The target, UPF0301 protein Noc_0368 from Nitrosococcus oceani: MKTMCYFRNHFLIAMPALDDVNFARTVTFICEHNQDGAMGIIINRPLSITLDQMLQHIKVKDCPQEVGEMPVFLGGPIQQERGFVLHRPIGQWETTLRVGDEVGITTSRDILDAITQGKGPPQTLIALGYAGWGPNQLEQELAENAWLSTPANSTVVFDTPYQQRWEAAAALAGVDLSRLSGEIGHA

The starting design, a 66-residue minibinder: ELERIYRNPDRLFPSDEYLTPEELAALREGERYAAEIGMPPSKFRFMFALNGPRYPPAVERYRRAQ

In silico complex, binder last:
Amino acid sequence: MKTMCYFRNHFLIAMPALDDVNFARTVTFICEHNQDGAMGIIINRPLSITLDQMLQHIKVKDCPQEVGEMPVFLGGPIQQERGFVLHRPIGQWETTLRVGDEVGITTSRDILDAITQGKGPPQTLIALGYAGWGPNQLEQELAENAWLSTPANSTVVFDTPYQQRWEAAAALAGVDLSRLSGEIGHA
Amino acid sequence: ELERIYRNPDRLFPSDEYLTPEELAALREGERYAAEIGMPPSKFRFMFALNGPRYPPAVERYRRAQ
Repeated sequence: MKTMCYFRNHFLIAMPALDDVNFARTVTFICEHNQDGAMGIIINRPLSITLDQMLQHIKVKDCPQEVGEMPVFLGGPIQQERGFVLHRPIGQWETTLRVGDEVGITTSRDILDAITQGKGPPQTLIALGYAGWGPNQLEQELAENAWLSTPANSTVVFDTPYQQRWEAAAALAGVDLSRLSGEIGHA
Repeated sequence: ELERIYRNPDRLFPSDEYLTPEELAALREGERYAAEIGMPPSKFRFMFALNGPRYPPAVERYRRAQ
């Protein structure tokens, strides 16, 4: 019998052996998963830019300093020119998807304008690009043990330092990755 | 990594003004249909934006799911 097990509002955690340059040691927050595929945002790969640097070439001026210093993340390899905002609470935005009971993902200008005016959601993660899977692709990759999966936790998305998110997400699944990731050669 | 943004700054958070007349018509029809069936228009807009320049297939799939 077919299982209707979908992983919306889950973390997808790269196993230590995964060598794909796009996903090695990543945590991906799955925002949608159905028969047509899946979409998610990598939450632990900061770009070398801040929000104010991203905004230099659009009509946004006088962004508060603390807002302009916010990190911008590489959300995935697809459409890296596209901005996405993960946020809590869900709110009312023009182009937005409710992911679970607490978190939304928005790609309309209205949330960006609110953030740059200091009036955005209290918790946000700003990303460029996203990760995508075709029909049955994520299910097959999970069956091949490329990933751990676990229900998402908004504390990991918004409160945990990004350097700790991979190990924190794995801990939610009952796995301690620190021994494997911290191993040092003999000499 | 910023060069894609610099070349097309309005694509960072997409806007209706960059749609062809056909794409815009498809978007407006889809929004009306989403409202009629109780789907939040904002969710429809998100799915429409995610599919990129192939908006008609997204609208047709959505209609057929009725």

The site spanned helices, strands and loops of the target, and the binder met it mainly with three segments. The binder's first helix lay against target Ile49, His57 and Leu128. The following loop ran past target Gly83 and Thr107 to Arg109, while the third helix covered target Met39, Phe84 and Glu94 to Leu97. All structures and binding outcomes here were computed, and none was measured in an assay.

The first candidate carried p.Pro14Ala, which was predicted to make the binder superior to the starting design. Pro14, in the binder's loop, had rested on target Arg82, whereas alanine formed backbone-to-backbone hydrogen bonds with target Thr107 and Arg109. Proline has no amide hydrogen to donate and restricts the shape of the chain, so removing it probably freed the loop to pair with the target. This candidate became the running best.

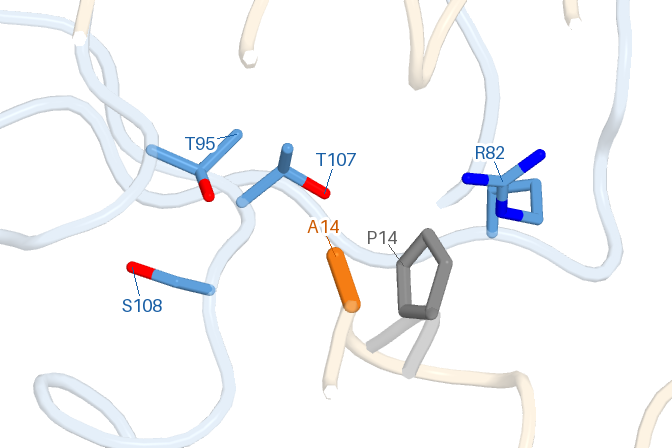
The p.Pro14Ala substitution, with the old side chain in gray, the new one in orange, and target Arg82, Thr95, Thr107 and Ser108 in blue. These views use one predicted model apiece and draw its polar contacts as dashes; some don't hold up in repeat predictions, and the text doesn't count them.

In the candidate combining p.Ile5Tyr and p.Pro9Leu, predicted recognition of the target was essentially unchanged. In the first helix, Tyr5 kept the isoleucine's contact with target Leu128, added Leu47 and Leu74, and both touched and hydrogen-bonded to Gln80. In the loop, Leu9 settled against target His57 and Ile58, which proline had only grazed, while binder Leu12 lost Ile58. The added contacts brought no net benefit, and neither substitution was kept.

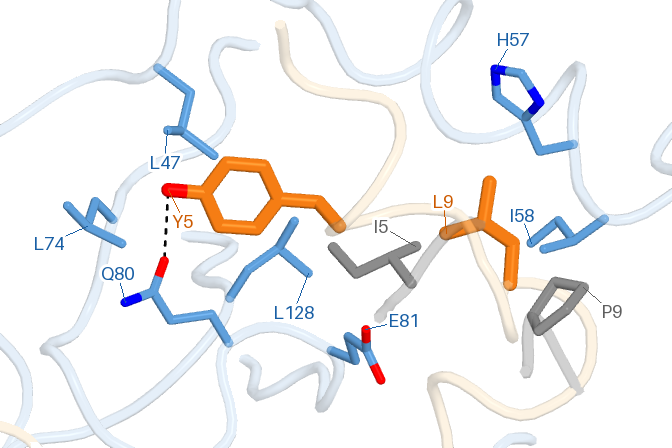
The p.Ile5Tyr and p.Pro9Leu substitutions near target Leu47, His57, Ile58, Leu74, Gln80 and Leu128, with the old binder overlaid on the new pose.

Setting p.Leu12Asp against the running best gave a large predicted advantage to the running best. The loop's Leu12 had nestled against target Met54, Ile58 and Arg82, with its backbone bonded to that of Gly83. Aspartate still touched Ile58 and gained a salt bridge to target Arg109, but lost the rest. The salt bridge apparently could not repay the cost of placing a charge on a greasy patch and giving up the backbone pairing.

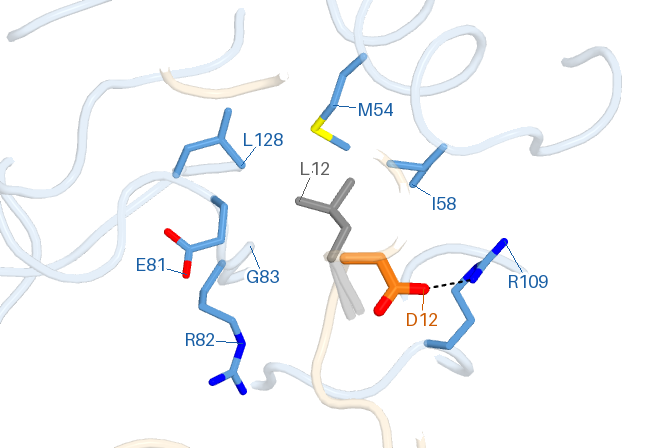
The p.Leu12Asp substitution among target Met54, Ile58, Arg82, Gly83 and Arg109.

Together, p.Ile5Leu and p.Ala49Phe rendered the modelled binder stickier toward the target. Leu5 only brushed target Glu81 and Leu128, although isoleucine had sat against the latter. In the third helix, Phe49 simply kept alanine's backbone hydrogen bond to target Arg82. These contacts did not explain the gain, and neither substitution could be credited alone. Both were carried forward.

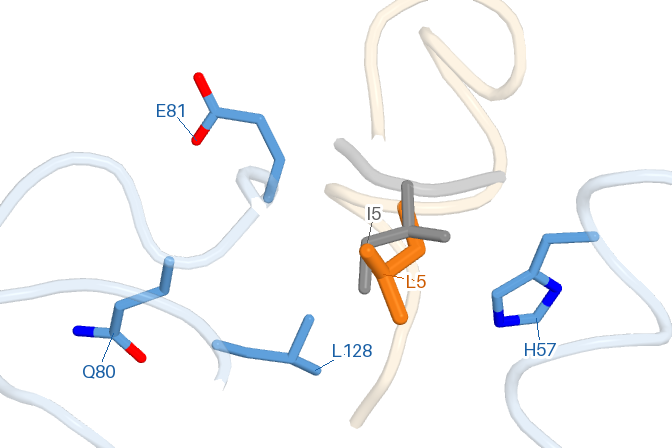
The p.Ile5Leu substitution beside target His57, Gln80, Glu81 and Leu128.

In terms of predicted binding, p.Tyr6Leu left the binder on par with the running best. Tyrosine in the first helix had leaned on target His57. Leucine held that contact, added a backbone hydrogen bond to it and reached target Met54, while binder Leu5 picked up target Leu47 and Gln80. The aromatic ring seemed dispensable, but with no clear gain the substitution was not adopted.

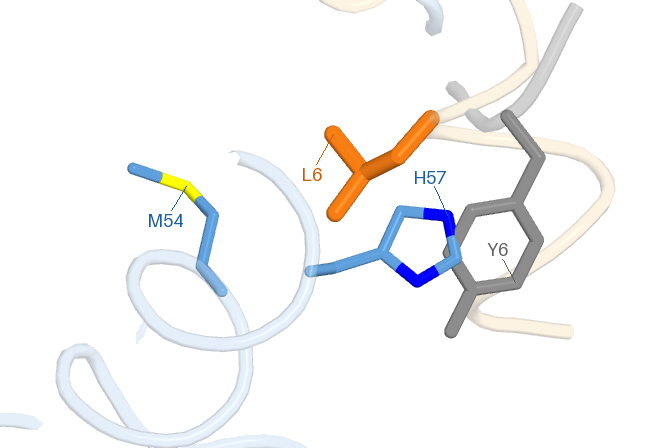
The p.Tyr6Leu substitution beside target Met54 and His57.

In the p.Arg45Thr candidate, computed recognition of the target was far poorer. From the third helix, Arg45 had made a salt bridge to target Glu94, a hydrogen bond to that residue's backbone and another to target Thr95. Threonine merely touched Thr95, and binder Ser42 and Lys43 also lost their backbone bonds to target Thr96. The long, charged side chain probably helped hold this whole stretch of helix in place, and it was retained.

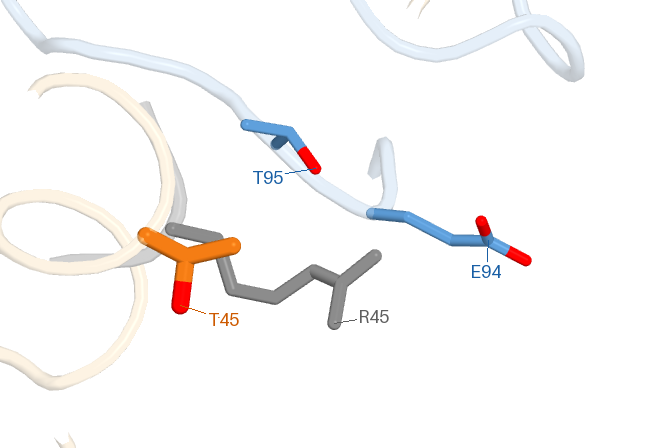
The p.Arg45Thr substitution next to target Glu94 and Thr95.

Comparing p.Ala65Met with the running best gave a tie in predicted binding. This position lay near the binder's end, in the fourth helix, and neither residue made lasting contact with the target. The larger side chain presumably had nothing to grip, and alanine stayed.

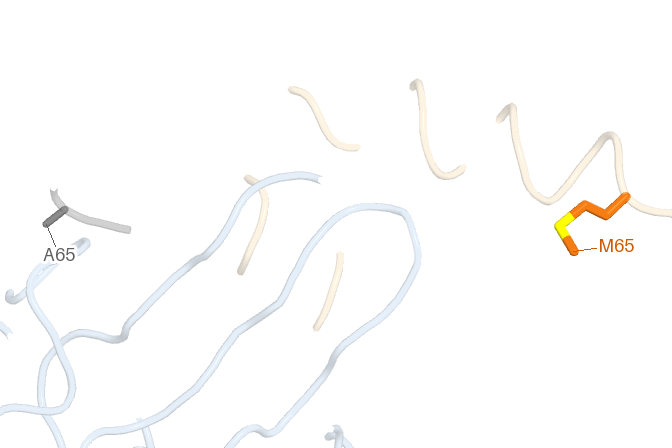
The p.Ala65Met substitution, with the old binder overlaid on the new pose and no target residue close enough to draw.

With p.Ala14Leu, the binder was predicted to be less sticky toward the target. Binder Ala14 had fitted against target Thr95 and Thr107. Leucine exchanged Thr95 for target Arg82, kept the backbone bond to Thr107 and restored one to Arg109 that the running best had lost. Since backbone pairing survived, the likelier problem was bulk in a place better suited to a methyl group. Alanine was kept.

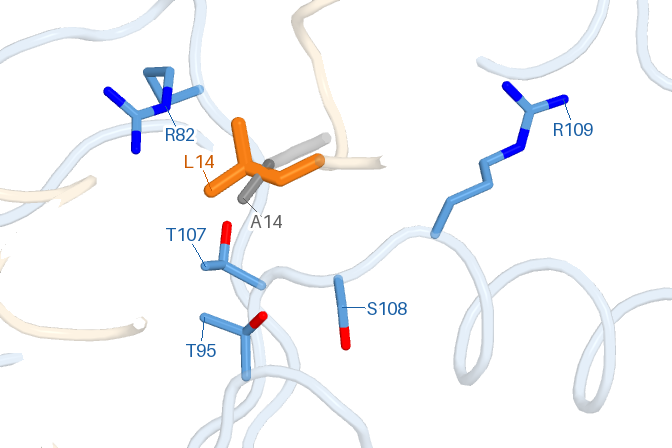
The p.Ala14Leu substitution among target Arg82, Thr95, Thr107, Ser108 and Arg109.

For binding the target, p.Arg64Ala was expected to leave the design level with the running best. Neither side chain at this fourth-helix position engaged the target steadily. Some packing by binder Leu12 and Phe13 dropped away without evident cost, and the running best was unchanged.

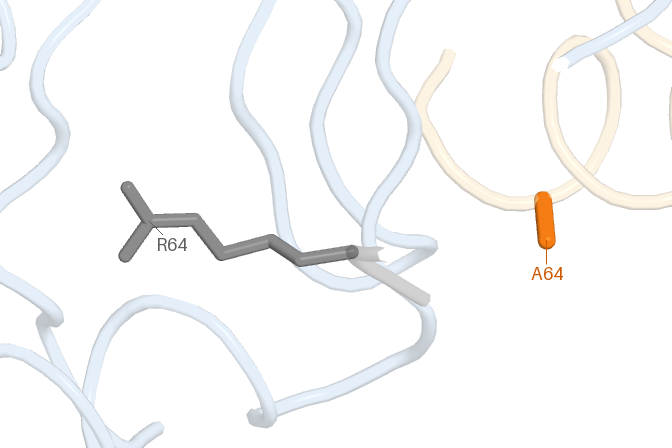
The p.Arg64Ala substitution, with the old binder superimposed on the new pose and no target residue within drawing range.

In the p.Phe13Leu candidate, modelled recognition remained intact. The loop's Phe13 had spread across target Gly83, Val85, Thr107, Ser108, Arg109 and Leu112, whereas leucine reached only Arg109 and Leu112. A new salt bridge from binder Arg11 to target Glu81 may have compensated, or a smaller hydrophobic group may have sufficed. Phenylalanine stayed, though its broad footprint had not made it indispensable.

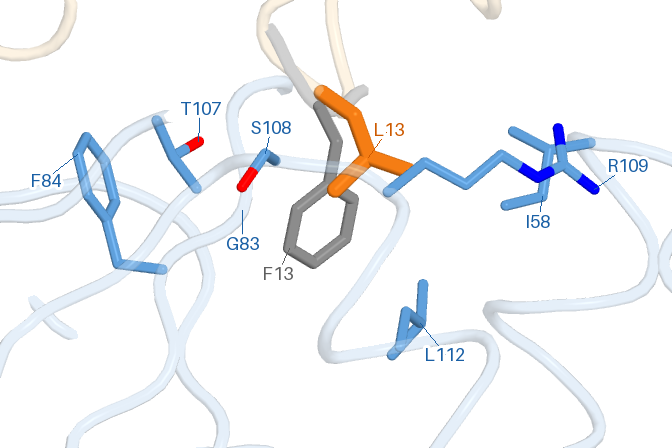
The p.Phe13Leu substitution near target Gly83, Thr107, Ser108, Arg109 and Leu112.

Between p.Arg45Gln and the running best, the predicted advantage lay heavily with the running best. Glutamine touched target Thr95 but reproduced neither the salt bridge to Glu94 nor arginine's hydrogen bonds. Binder Ser42 and Lys43 again lost their backbone pairing with target Thr96. Glutamine is longer than threonine and a capable hydrogen-bond donor, so its similar result suggested that the position needed arginine's charge, its full reach, or both.

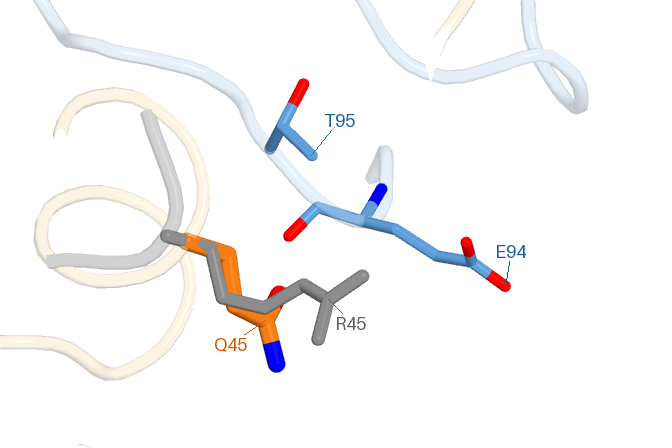
The p.Arg45Gln substitution next to target Glu94 and Thr95.

The p.Phe46Tyr substitution made the binder far less sticky in the prediction. Phe46 projected from the third helix into a largely hydrophobic pocket of target Phe84, Thr95, Thr96, Leu97, Ile105 and Thr107. Tyrosine touched the same residues, so the contacts alone did not account for the drop. A plausible reason was that its hydroxyl had to shed water and enter a tight space without finding a hydrogen-bond partner. Phenylalanine was retained.

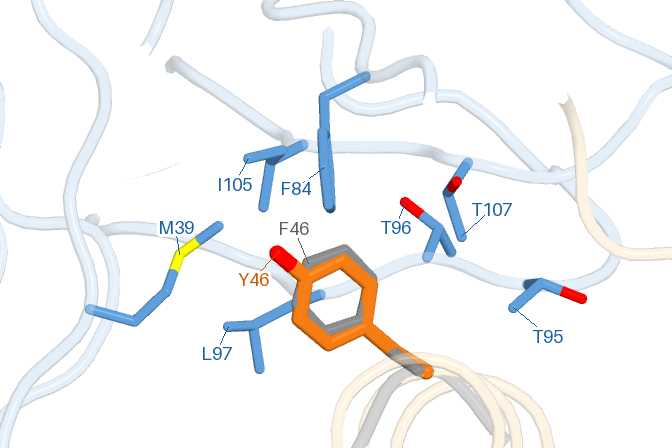
The p.Phe46Tyr substitution among target Met39, Phe84, Thr95, Thr96, Leu97, Ile105 and Thr107.

As to predicted binding, p.Leu2Met made the design inferior to the running best. Near the start of the first helix, Leu2 had lain against target Ile49, and methionine touched both Ile49 and Gln53. The extra contact offered no explanation, although a flexible methionine can cost more to immobilize than a branched leucine. The substitution was dropped.

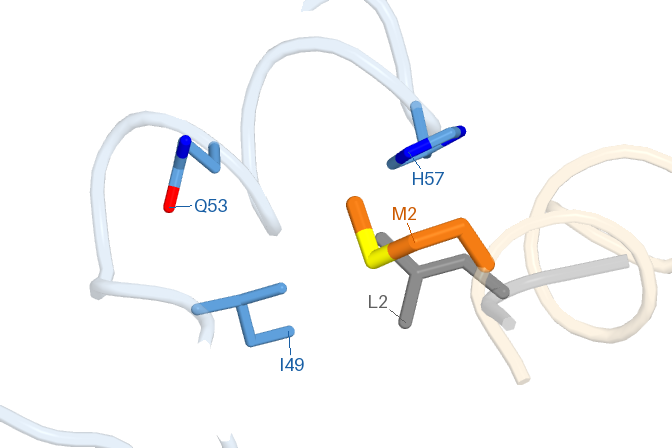
The p.Leu2Met substitution beside target Ile49, Gln53 and His57.

In the p.Tyr55Leu candidate, predicted recognition was better. Neither residue, in the loop before the binder's fourth helix, had a stable contact with the target. Elsewhere, binder Leu2 gained target Leu128, binder Ser42 gained a hydrogen bond to the backbone of target Thr96, and binder Asp16 no longer sat near the like charge of target Glu94, though some loop packing was lost. The effect was presumably indirect, perhaps through how the binder's helices settled. This candidate became the running best.

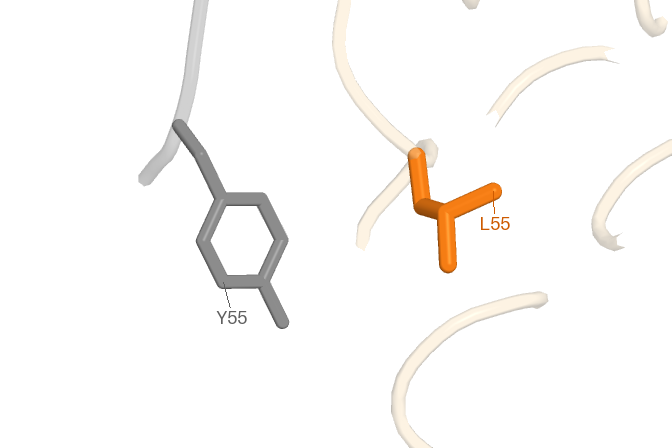
The p.Tyr55Leu substitution, with the old binder overlaid on the new pose and no target residue near enough to show.

Weighing p.Ser42Ala against the running best produced a computed tie. In the third helix, alanine still rested on target Thr96 but lacked the hydroxyl that serine had offered to its backbone. That hydrogen bond therefore seemed to contribute little, as is common when water can serve as an alternative partner. Serine stayed.

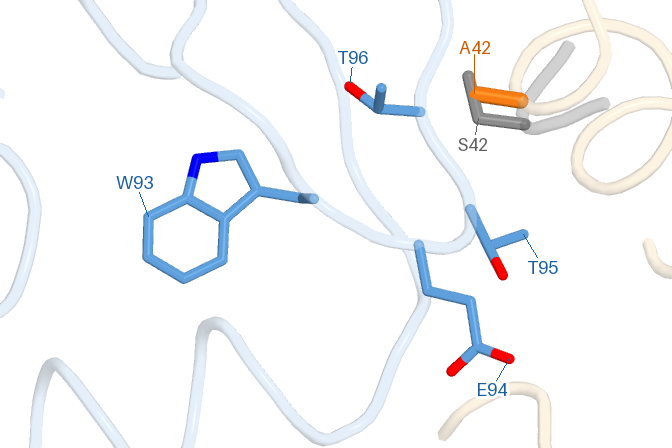
The p.Ser42Ala substitution alongside target Trp93, Glu94, Thr95 and Thr96.

At the same position, p.Ser42Phe rendered the modelled binder less sticky. Phenylalanine also lay on target Thr96, with a backbone-to-backbone bond in place of serine's side-chain bond. Because alanine had lost the hydroxyl without penalty, the ring's size was the more likely cause. The substitution was set aside.

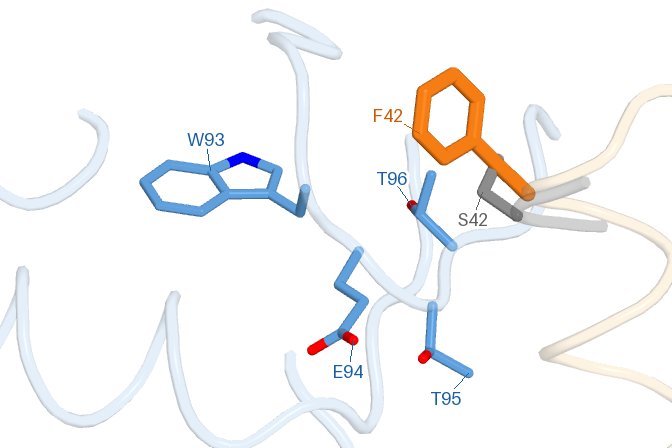
The p.Ser42Phe substitution alongside target Trp93, Glu94, Thr95 and Thr96.

Tried again, p.Tyr6Leu was predicted to make the binder superior to the running best. As before, leucine contacted target Met54 as well as His57, and binder Leu5 gained target Leu47 and Gln80. This time binder Arg4 also hydrogen-bonded to Gln80, which may have helped seat the first helix. The background differed from that of the earlier tie only by p.Tyr55Leu, so the benefit appeared to depend on context. The substitution was kept.

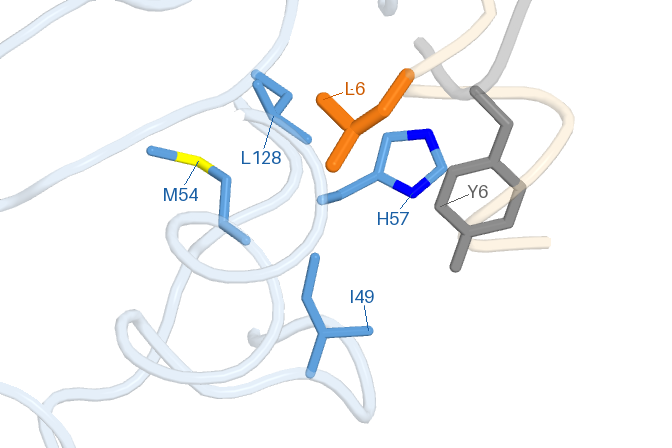
The p.Tyr6Leu substitution among target Ile49, Met54, His57 and Leu128.

That candidate was the best overall, combining p.Ile5Leu, p.Tyr6Leu, p.Pro14Ala, p.Ala49Phe and p.Tyr55Leu. Its predicted binding was far better than the starting design's, and its interface was modelled with confidence.

The final sequence: ELERLLRNPDRLFASDEYLTPEELAALREGERYAAEIGMPPSKFRFMFFLNGPRLPPAVERYRRAQ

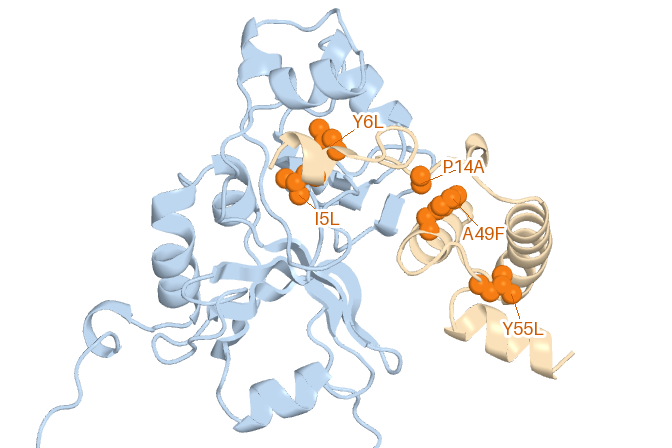
The whole final complex, with the target in pale blue, the binder in pale orange and the side chains that differ from the start as orange spheres.

Taken together, the predictions favored a binder anchored by Leu12, Arg45 and Phe46. Position 12 called for a hydrophobic side chain against target Met54 and Ile58, with its backbone paired to Gly83. Position 45 called for a long, positive side chain reaching target Glu94, and position 46 for a plain aromatic ring among target Phe84, Leu97 and Ile105. Around these anchors, the predictions preferred a small alanine at binder position 14, free to pair with the backbone of target Thr107, and leucine at binder positions 2 and 55 and, in the final background, 6. Binder Leu5 and Phe49 were supported only as a pair, while position 13 tolerated leucine and position 42 tolerated alanine.

The changes to avoid most, by these predictions, were a negative charge at binder position 12, a shorter neutral residue at 45 and a ring hydroxyl at 46. Proline at 14, bulk at 14 or 42 and methionine at 2 were also disfavored. Extra contacts alone did not reliably improve predicted binding, which seemed to depend more on matching each side chain's size and polarity to its part of the site.